Researcher: The target is the YlxR domain-containing protein from Actinomycetes, with this sequence: MRRHGKLEYGGQAAPLRTCVGCRIRTVKSELLRLVVVEGRVVPDPLGRLPGRGASLHPTLRCLELAERRRAFPRAFRVTGPLDATPVRAHLEGLDAD

The starting minibinder is: SEEERREIYRLLRILFYEYPDEAYDAMDELFEEEGIEPPEGGFKMSFEEWIEYFRGDPELGRKLIEKFIRNNQ

Predicted starting complex, target first:
Amino acid sequence: MRRHGKLEYGGQAAPLRTCVGCRIRTVKSELLRLVVVEGRVVPDPLGRLPGRGASLHPTLRCLELAERRRAFPRAFRVTGPLDATPVRAHLEGLDAD
Amino acid sequence: SEEERREIYRLLRILFYEYPDEAYDAMDELFEEEGIEPPEGGFKMSFEEWIEYFRGDPELGRKLIEKFIRNNQ
């Protein structure tokens, strides 16, 4: 429902999202989308998985910041601990290139 | 009206399927502003379940769409 009562979509502006680790607003395309599947935080690099998403710079530093700040349960609006092992494995794979 | 409800349904589908993260942001803000408790188990709801939730309350659905637009101008 943009400007004329219609939803604006397909716009080419670079949307901003906040990294849950370092909390800096960053162009969405530079961030890794994360979702929760069965108590695990999993990477969603194609942005196609359903559910609430969180955004993270694809670096181990930002992952460690998010874990230290206990950012994942808050970001996903869930109770209880979440297992971020899938994200760590994904990021470590990037570093091993 | 039925015409309004059809338009709300069409827009909700665009929000959730094309802009899921922005839709969740708008939804969180809407629930807080209106003082509404999210439905039980909302973090696990599919896009279709959320769309049906708002179709059942068209005024709230309209407010979600307006919030989304305001947030993403």
């Amino acid at each position: 429902m943009r400007r004329h009562g219609k939803l604006e979509y397909g716009g080419q502006a670079a949307p901003l999202r906040t990294c849950v680790g370092c909390r800096i607003r960053t162009v969405k395309s530079e961030l890794l989308r994360l979702v929760v599947v069965e108590g695990r935080v999993v990477p969603d690099p194609l942005g196609r998985l359903p559910g609430r998403g969180a955004s993270l710079h694809p670096t181990l530093r930002c992952l460690e910041l998010a874990e230290r700040r206990r950012a994942f349960p808050r970001a996903f609006r869930v109770t209880g601990p979440l297992d971020a092992t899938p994200v760590r494995a994904h990021l470590e794979g990037l570093d091993a290139d | 009206s039925e015409e309004e409800r059809r338009e709300i349904y069409r827009l909700l589908r665009i929000l959730f399927y094309e802009y899921p993260d922005e839709a969740y942001d708008a939804m969180d803000e809407l629930f807080e502003e209106e003082g509404i408790e999210p439905p039980e188990g909302g973090f696990k709801m599919s896009f279709e379940e959320w769309i049906e939730y708002f179709r059942g309350d068209p005024e709230l659905g309209r407010k979600l769409i307006e919030k989304f637009i305001r947030n993403n101008q």

Modeller: Every structure and binding effect here is a computational prediction, not an experimental measurement.

Researcher: Could Phe43Asn give the binder a tighter hold on the target?

Modeller: Yes, a far tighter predicted hold. The starting design has no reliable placement on the target. With asparagine at this loop position, the binder pairs its backbone with that of the target's Arg52 and makes a further hydrogen bond to the same residue. A small polar amide probably suits this spot better than a bulky ring. This design becomes the incumbent, the one each new step builds on and is compared with.

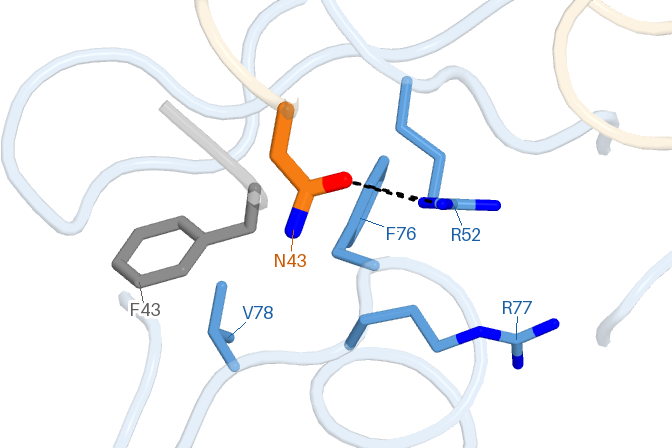
Phe43Asn near the target's Arg52, Phe76, Arg77 and Val78, with the old side chain gray, the new one orange and target residues blue. In every panel, a dashed line is a polar contact in that particular model; some don't hold up in repeat predictions, and the text doesn't count them.

Researcher: Would Glu22Pro be considered an affinity-maturing change?

Modeller: No, it sharply erodes predicted affinity. Glu22, in the binder's second helix, forms salt bridges with the target's Arg17 and Lys28, whereas the proline variant cannot be placed with confidence. Proline removes the negative charge and may also strain the helix. Glu22 stays.

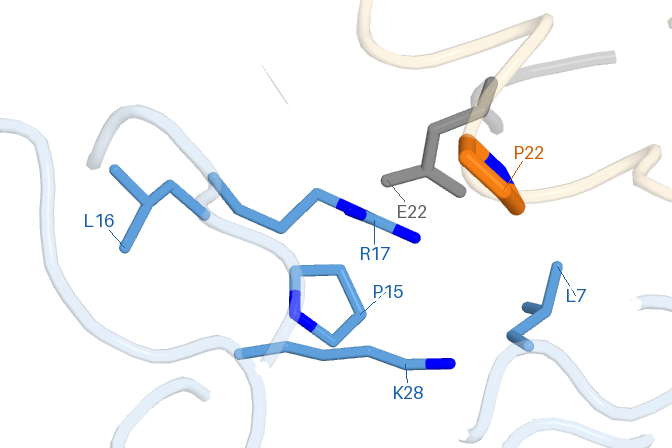
Glu22Pro with the target's Leu7, Pro15, Leu16, Arg17 and Lys28.

Researcher: In which direction does Ile14Thr shift affinity?

Modeller: Neither; predicted affinity is about unchanged. Ile14, in the first helix, rests against the target's Tyr9, while threonine leans on the target's Leu7 instead. The binder's Asn43 also gains contact with the target's Arg52. Both side chains are branched near the backbone, and one contact seems to substitute for another. The incumbent keeps Ile14.

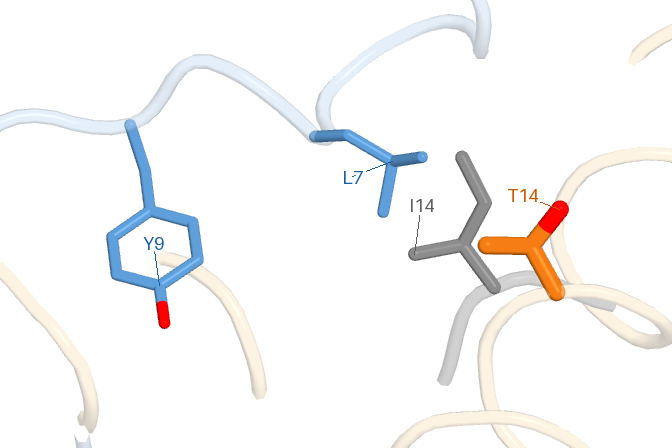
Ile14Thr beside the target's Leu7 and Tyr9.

Researcher: Does Leu15Met sacrifice binding strength?

Modeller: No, modelled strength is preserved. Neither side chain at this first-helix position makes lasting contact with the target. The binder does reposition: its Asn43 gains a hydrogen bond to the target's Arg77 backbone, while its Tyr19 and Asp21 lose touch with the target's Pro15 and Gly53, respectively. These effects may cancel, and the change is not kept.

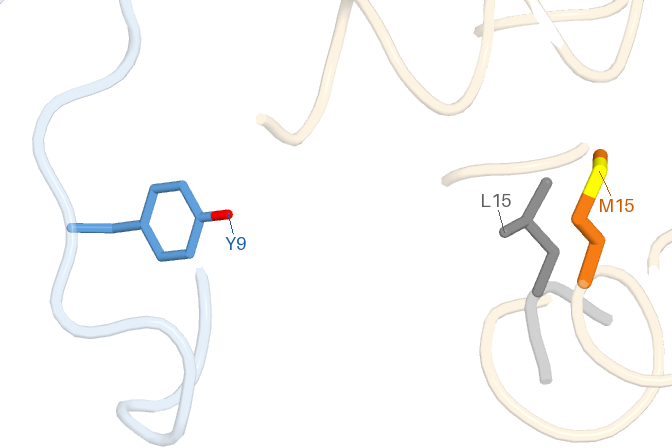
Leu15Met near the target's Tyr9.

Researcher: Could Lys44Phe tighten the hold?

Modeller: Yes, the predicted hold is tighter. Lys44, in a binder loop, only grazes the target's Gly51. Phenylalanine settles against the target's Val36 and Val78, and the gain plausibly comes from covering these hydrophobic side chains with a nonpolar ring. Next door, Asn43 adds a hydrogen bond to the target's Arg77 backbone, although the binder's Tyr19 leaves the target's Pro15. Phe44 joins Asn43 in the incumbent.

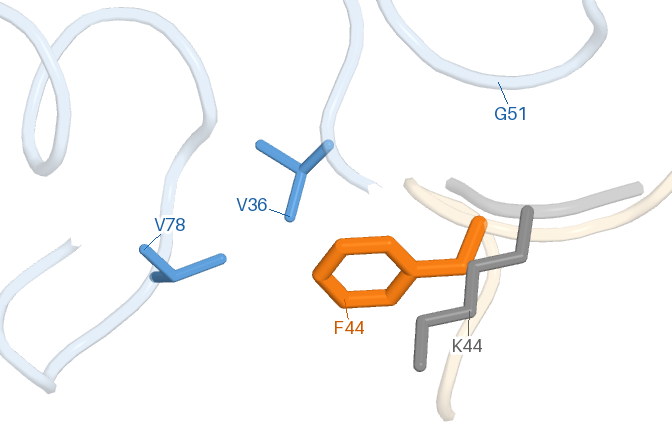
Lys44Phe with the target's Val36, Gly51 and Val78.

Researcher: Would Asp21Ile count as affinity-maturing?

Modeller: No, computed affinity erodes severely. Asp21, in the second helix, lies against the target's Arg33 and forms a salt bridge with it. With isoleucine, no dependable binding arrangement emerges. A hydrocarbon side chain cannot pair with arginine's charge, which likely explains the loss. Asp21 stays.

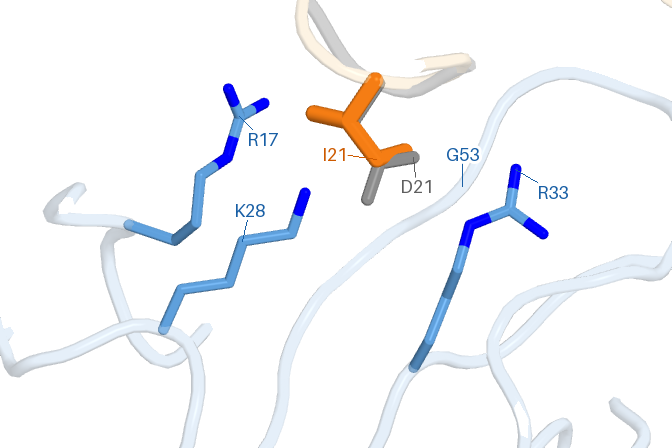
Asp21Ile, with the variant laid onto the earlier design's pose, among the target's Arg17, Lys28, Arg33 and Gly53.

Researcher: Which way does Asp25His move affinity?

Modeller: Downward; affinity is predicted to drop. Asp25, one turn further along the second helix, makes a salt bridge with the target's Arg17. Histidine carries no negative charge and keeps no consistent contact, so the missing bridge may contribute. The incumbent stands.

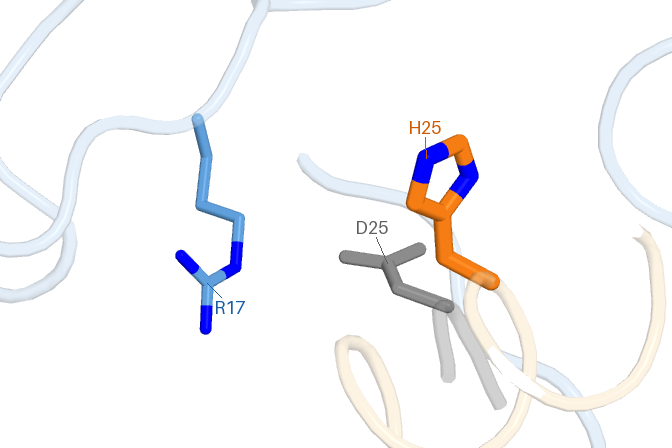
Asp25His near the target's Arg17.

Researcher: Does Asp25Glu sacrifice binding strength?

Modeller: Yes, predicted strength is sacrificed. Glutamate keeps the salt bridge with the target's Arg17, so the contacts do not explain the drop. Taken with histidine, this suggests that the position needs aspartate's short reach as well as its charge. Asp25 stays.

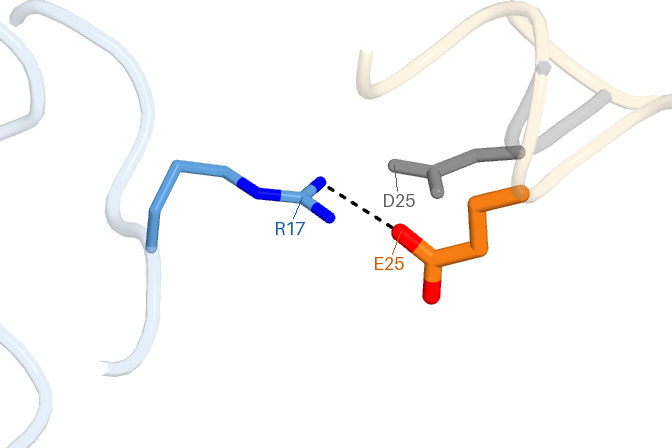
Asp25Glu near the target's Arg17.

Researcher: Could Asp28Glu together with Met45His give a tighter hold?

Modeller: No, the modelled hold is far looser. Asp28, in the second helix, bridges the target's Arg52 and Arg77, while Met45, in a loop, brushes the target's Pro50 and Gly51. The double variant has no trustworthy placement. A longer acid might fit poorly between the arginines, but histidine could also be responsible. Neither change is kept.

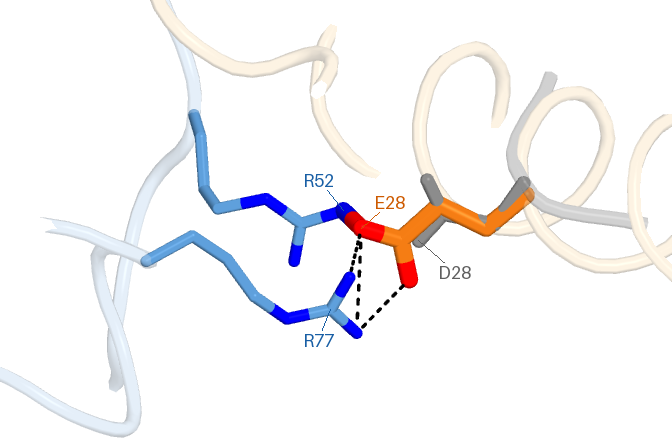
Asp28Glu with the target's Arg52 and Arg77.

Researcher: Would Leu11Gln with Ser46Thr be considered affinity-maturing?

Modeller: Yes, the pair matures predicted affinity by a large margin. Leu11, in the first helix, has no regular partner on the target. Glutamine lies along the target's Lys6 and Leu7 and hydrogen-bonds to the Leu7 backbone, which leucine's side chain cannot do. In the binder's loop, Ser46 only skims the target's Pro50, whereas threonine, with its extra methyl group, sits against it.

The binder also reseats, bringing its Ile14 against the target's Glu8 and Tyr9 and its Tyr19 back to the target's Pro15. Either change or both could drive the gain, and both enter the incumbent.

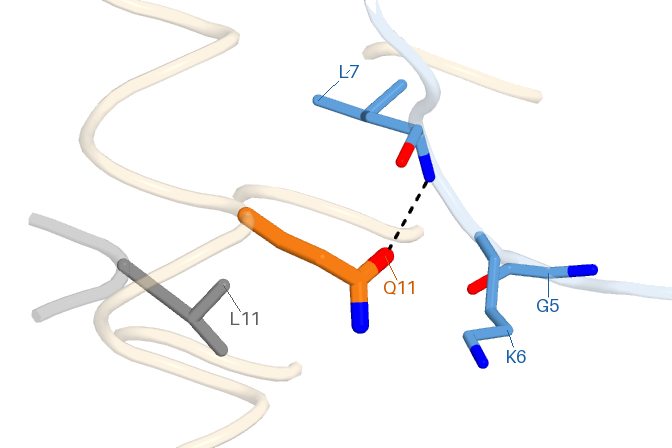
Leu11Gln beside the target's Gly5, Lys6 and Leu7.

Researcher: In which direction do Met27Leu and Met45Phe together shift affinity?

Modeller: Downward; computed affinity drops. Position 27, in the second helix, does not engage the target with either side chain. In the current incumbent, Met45 makes a backbone-to-backbone hydrogen bond with the target's Gly51, but phenylalanine only brushes that residue and Pro50. The binder's Asp21 gains a salt bridge to the target's Lys28, while its Ile14, Glu18 and Tyr19 each lose a contact. The ring may displace the loop, though an effect of Leu27 on the fold cannot be excluded. The pair is discarded.

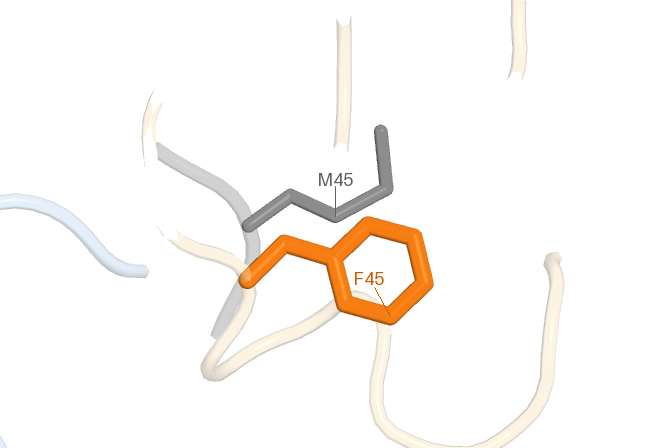
Met45Phe, with no target residue close enough to be drawn.

Researcher: Does combining Tyr17Lys and Leu64Phe sacrifice binding strength?

Modeller: Yes, modelled strength falls. In the first helix, Tyr17 just reaches the target's Gly47, and lysine only grazes Gly47 and Arg48. Position 64, in the fourth helix, has no persistent target contact either way. The binder moves, and although its Asp21 gains a bridge to the target's Lys28, its Gln11 and Ile14 lose their packing against the target's Leu7. That indirect loss may matter, but it cannot be assigned to one change. The incumbent stands.

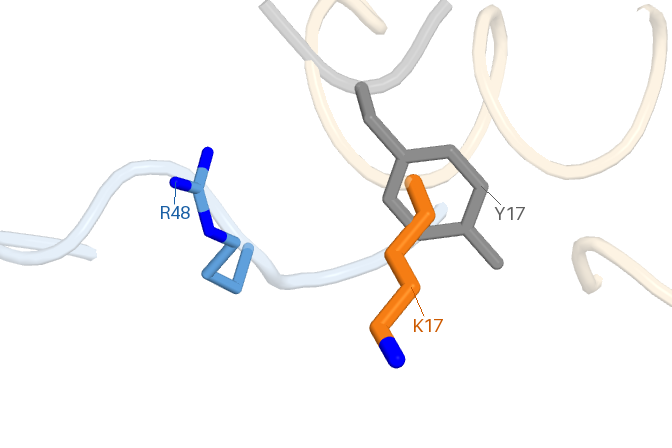
Tyr17Lys near the target's Arg48.

Researcher: Could Tyr19His give a tighter hold?

Modeller: No, a looser hold is predicted. Tyr19, in the loop between the first two helices, rests on the target's Gln12 and Pro15, and histidine keeps neither contact. The binder's Glu18 also loses its backbone hydrogen bond to the target's Lys28, and its Asp21 separates from the target's Gly53. The larger ring probably covers the proline better and steadies its neighbours. Tyr19 stays.

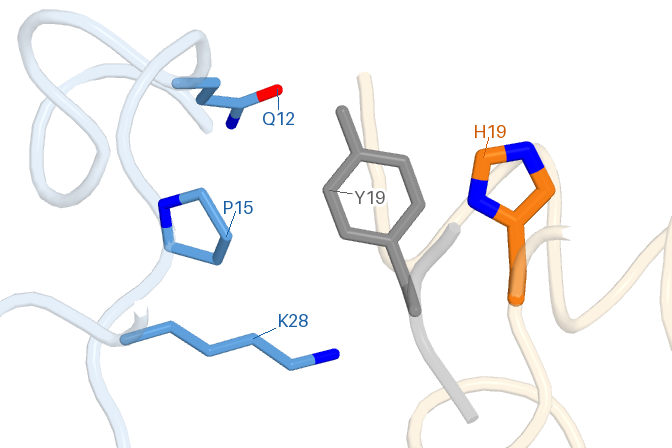
Tyr19His with the target's Gln12, Pro15 and Lys28.

Researcher: Would Gln11Met plus Asp28Ser be affinity-maturing?

Modeller: No, predicted affinity erodes heavily, and the binder's placement becomes uncertain. Methionine lacks the amide that Gln11 can offer the target's Leu7 backbone, and serine lacks the charge with which Asp28 holds the target's Arg52 and Arg77. Either loss could be decisive, and neither change is carried forward.

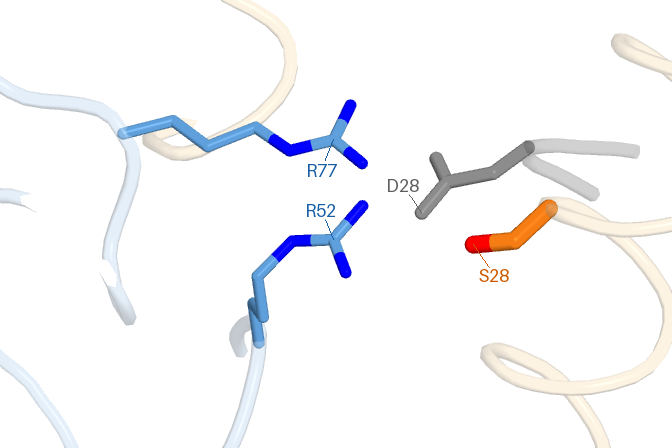
Asp28Ser with the target's Arg52 and Arg77.

Researcher: Which way do Ile14Glu and Met45Phe together move affinity?

Modeller: Steeply downward, in the predictions. Ile14 spans the target's Leu7, Glu8 and Tyr9, while glutamate keeps only Leu7, adding a hydrogen bond to its backbone. Phe45 again lacks the backbone bond to the target's Gly51. Elsewhere, the binder's Tyr24, Asn43 and Phe68 gain contacts as its Glu18, Pro20 and Asp21 lose some. An acid may be unwelcome beside the target's Glu8, but the effects of the two changes cannot be separated. The incumbent stands.

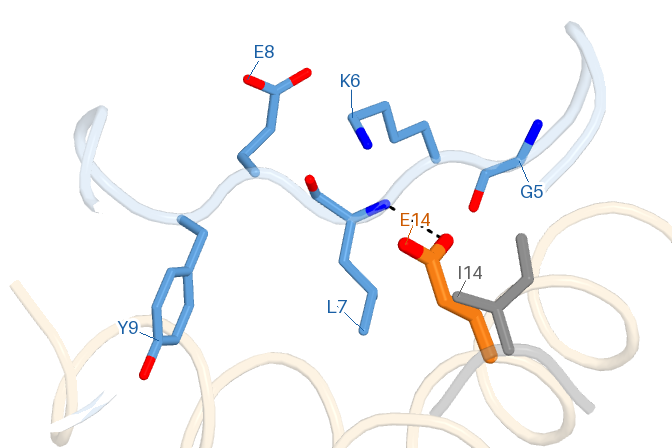
Ile14Glu alongside the target's Gly5, Lys6, Leu7, Glu8 and Tyr9.

Researcher: Does Glu37Pro sacrifice binding strength?

Modeller: No, predicted strength is preserved. This loop position makes no sustained contact with the target as either residue, and the loop apparently accommodates proline. With no clear gain, the change is not kept.

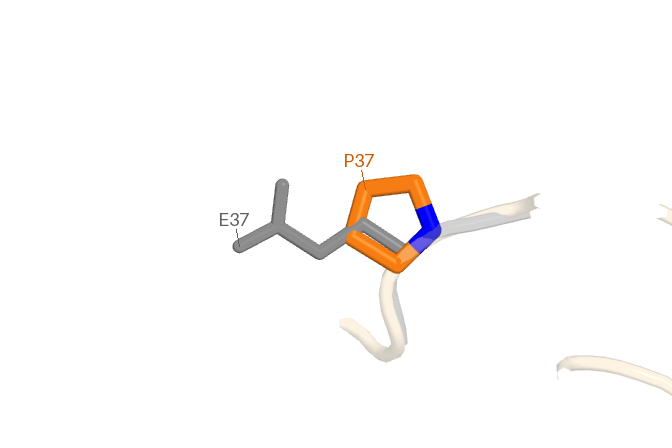
Glu37Pro, with no target residue near enough to be drawn.

Researcher: Which design comes out best overall?

Modeller: The one carrying Leu11Gln, Phe43Asn, Lys44Phe and Ser46Thr. It is predicted to bind far better than the start, with a confidently modelled interface. Its sequence is: SEEERREIYRQLRILFYEYPDEAYDAMDELFEEEGIEPPEGGNFMTFEEWIEYFRGDPELGRKLIEKFIRNNQ

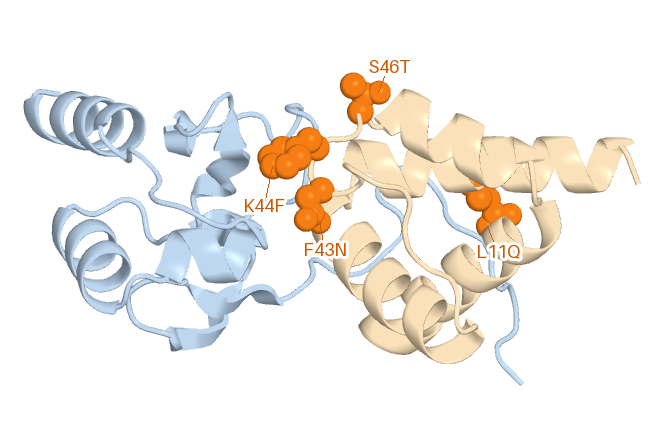
The whole final complex, with the target pale blue, the binder pale orange and the side chains that differ from the start as orange spheres.

Researcher: What does this target want from a binder?

Modeller: The predictions favor an acidic second helix facing the target's basic residues: Asp21 for Arg33, Glu22 for Arg17 and Lys28, Asp25 for Arg17, and Asp28 for Arg52 and Arg77. Charge alone seems insufficient at position 25, where aspartate beats glutamate.

In the binder's loop, they favor a small polar Asn43 bonding to the target's Arg52 and Arg77, and an aromatic Phe44 over the target's Val36 and Val78. Met45 pairs its backbone with the target's Gly51, and Thr46 meets the target's Pro50.

Along the target's stretch from Gly5 to Pro15, they favor a hydrogen-bonding Gln11, an uncharged, branched residue at binder position 14, and the large ring of Tyr19. The evidence for Gln11 and Thr46 comes only from paired changes. The binder's Ile65, Phe68 and Ile69 add hydrophobic contact around the target's Leu7, though no step varies them.

The predictions argue against replacing the second helix's interface acids or putting histidine at position 19. More tentatively, since these changes never appear alone, they also disfavor a ring at position 45 and an acid at position 14.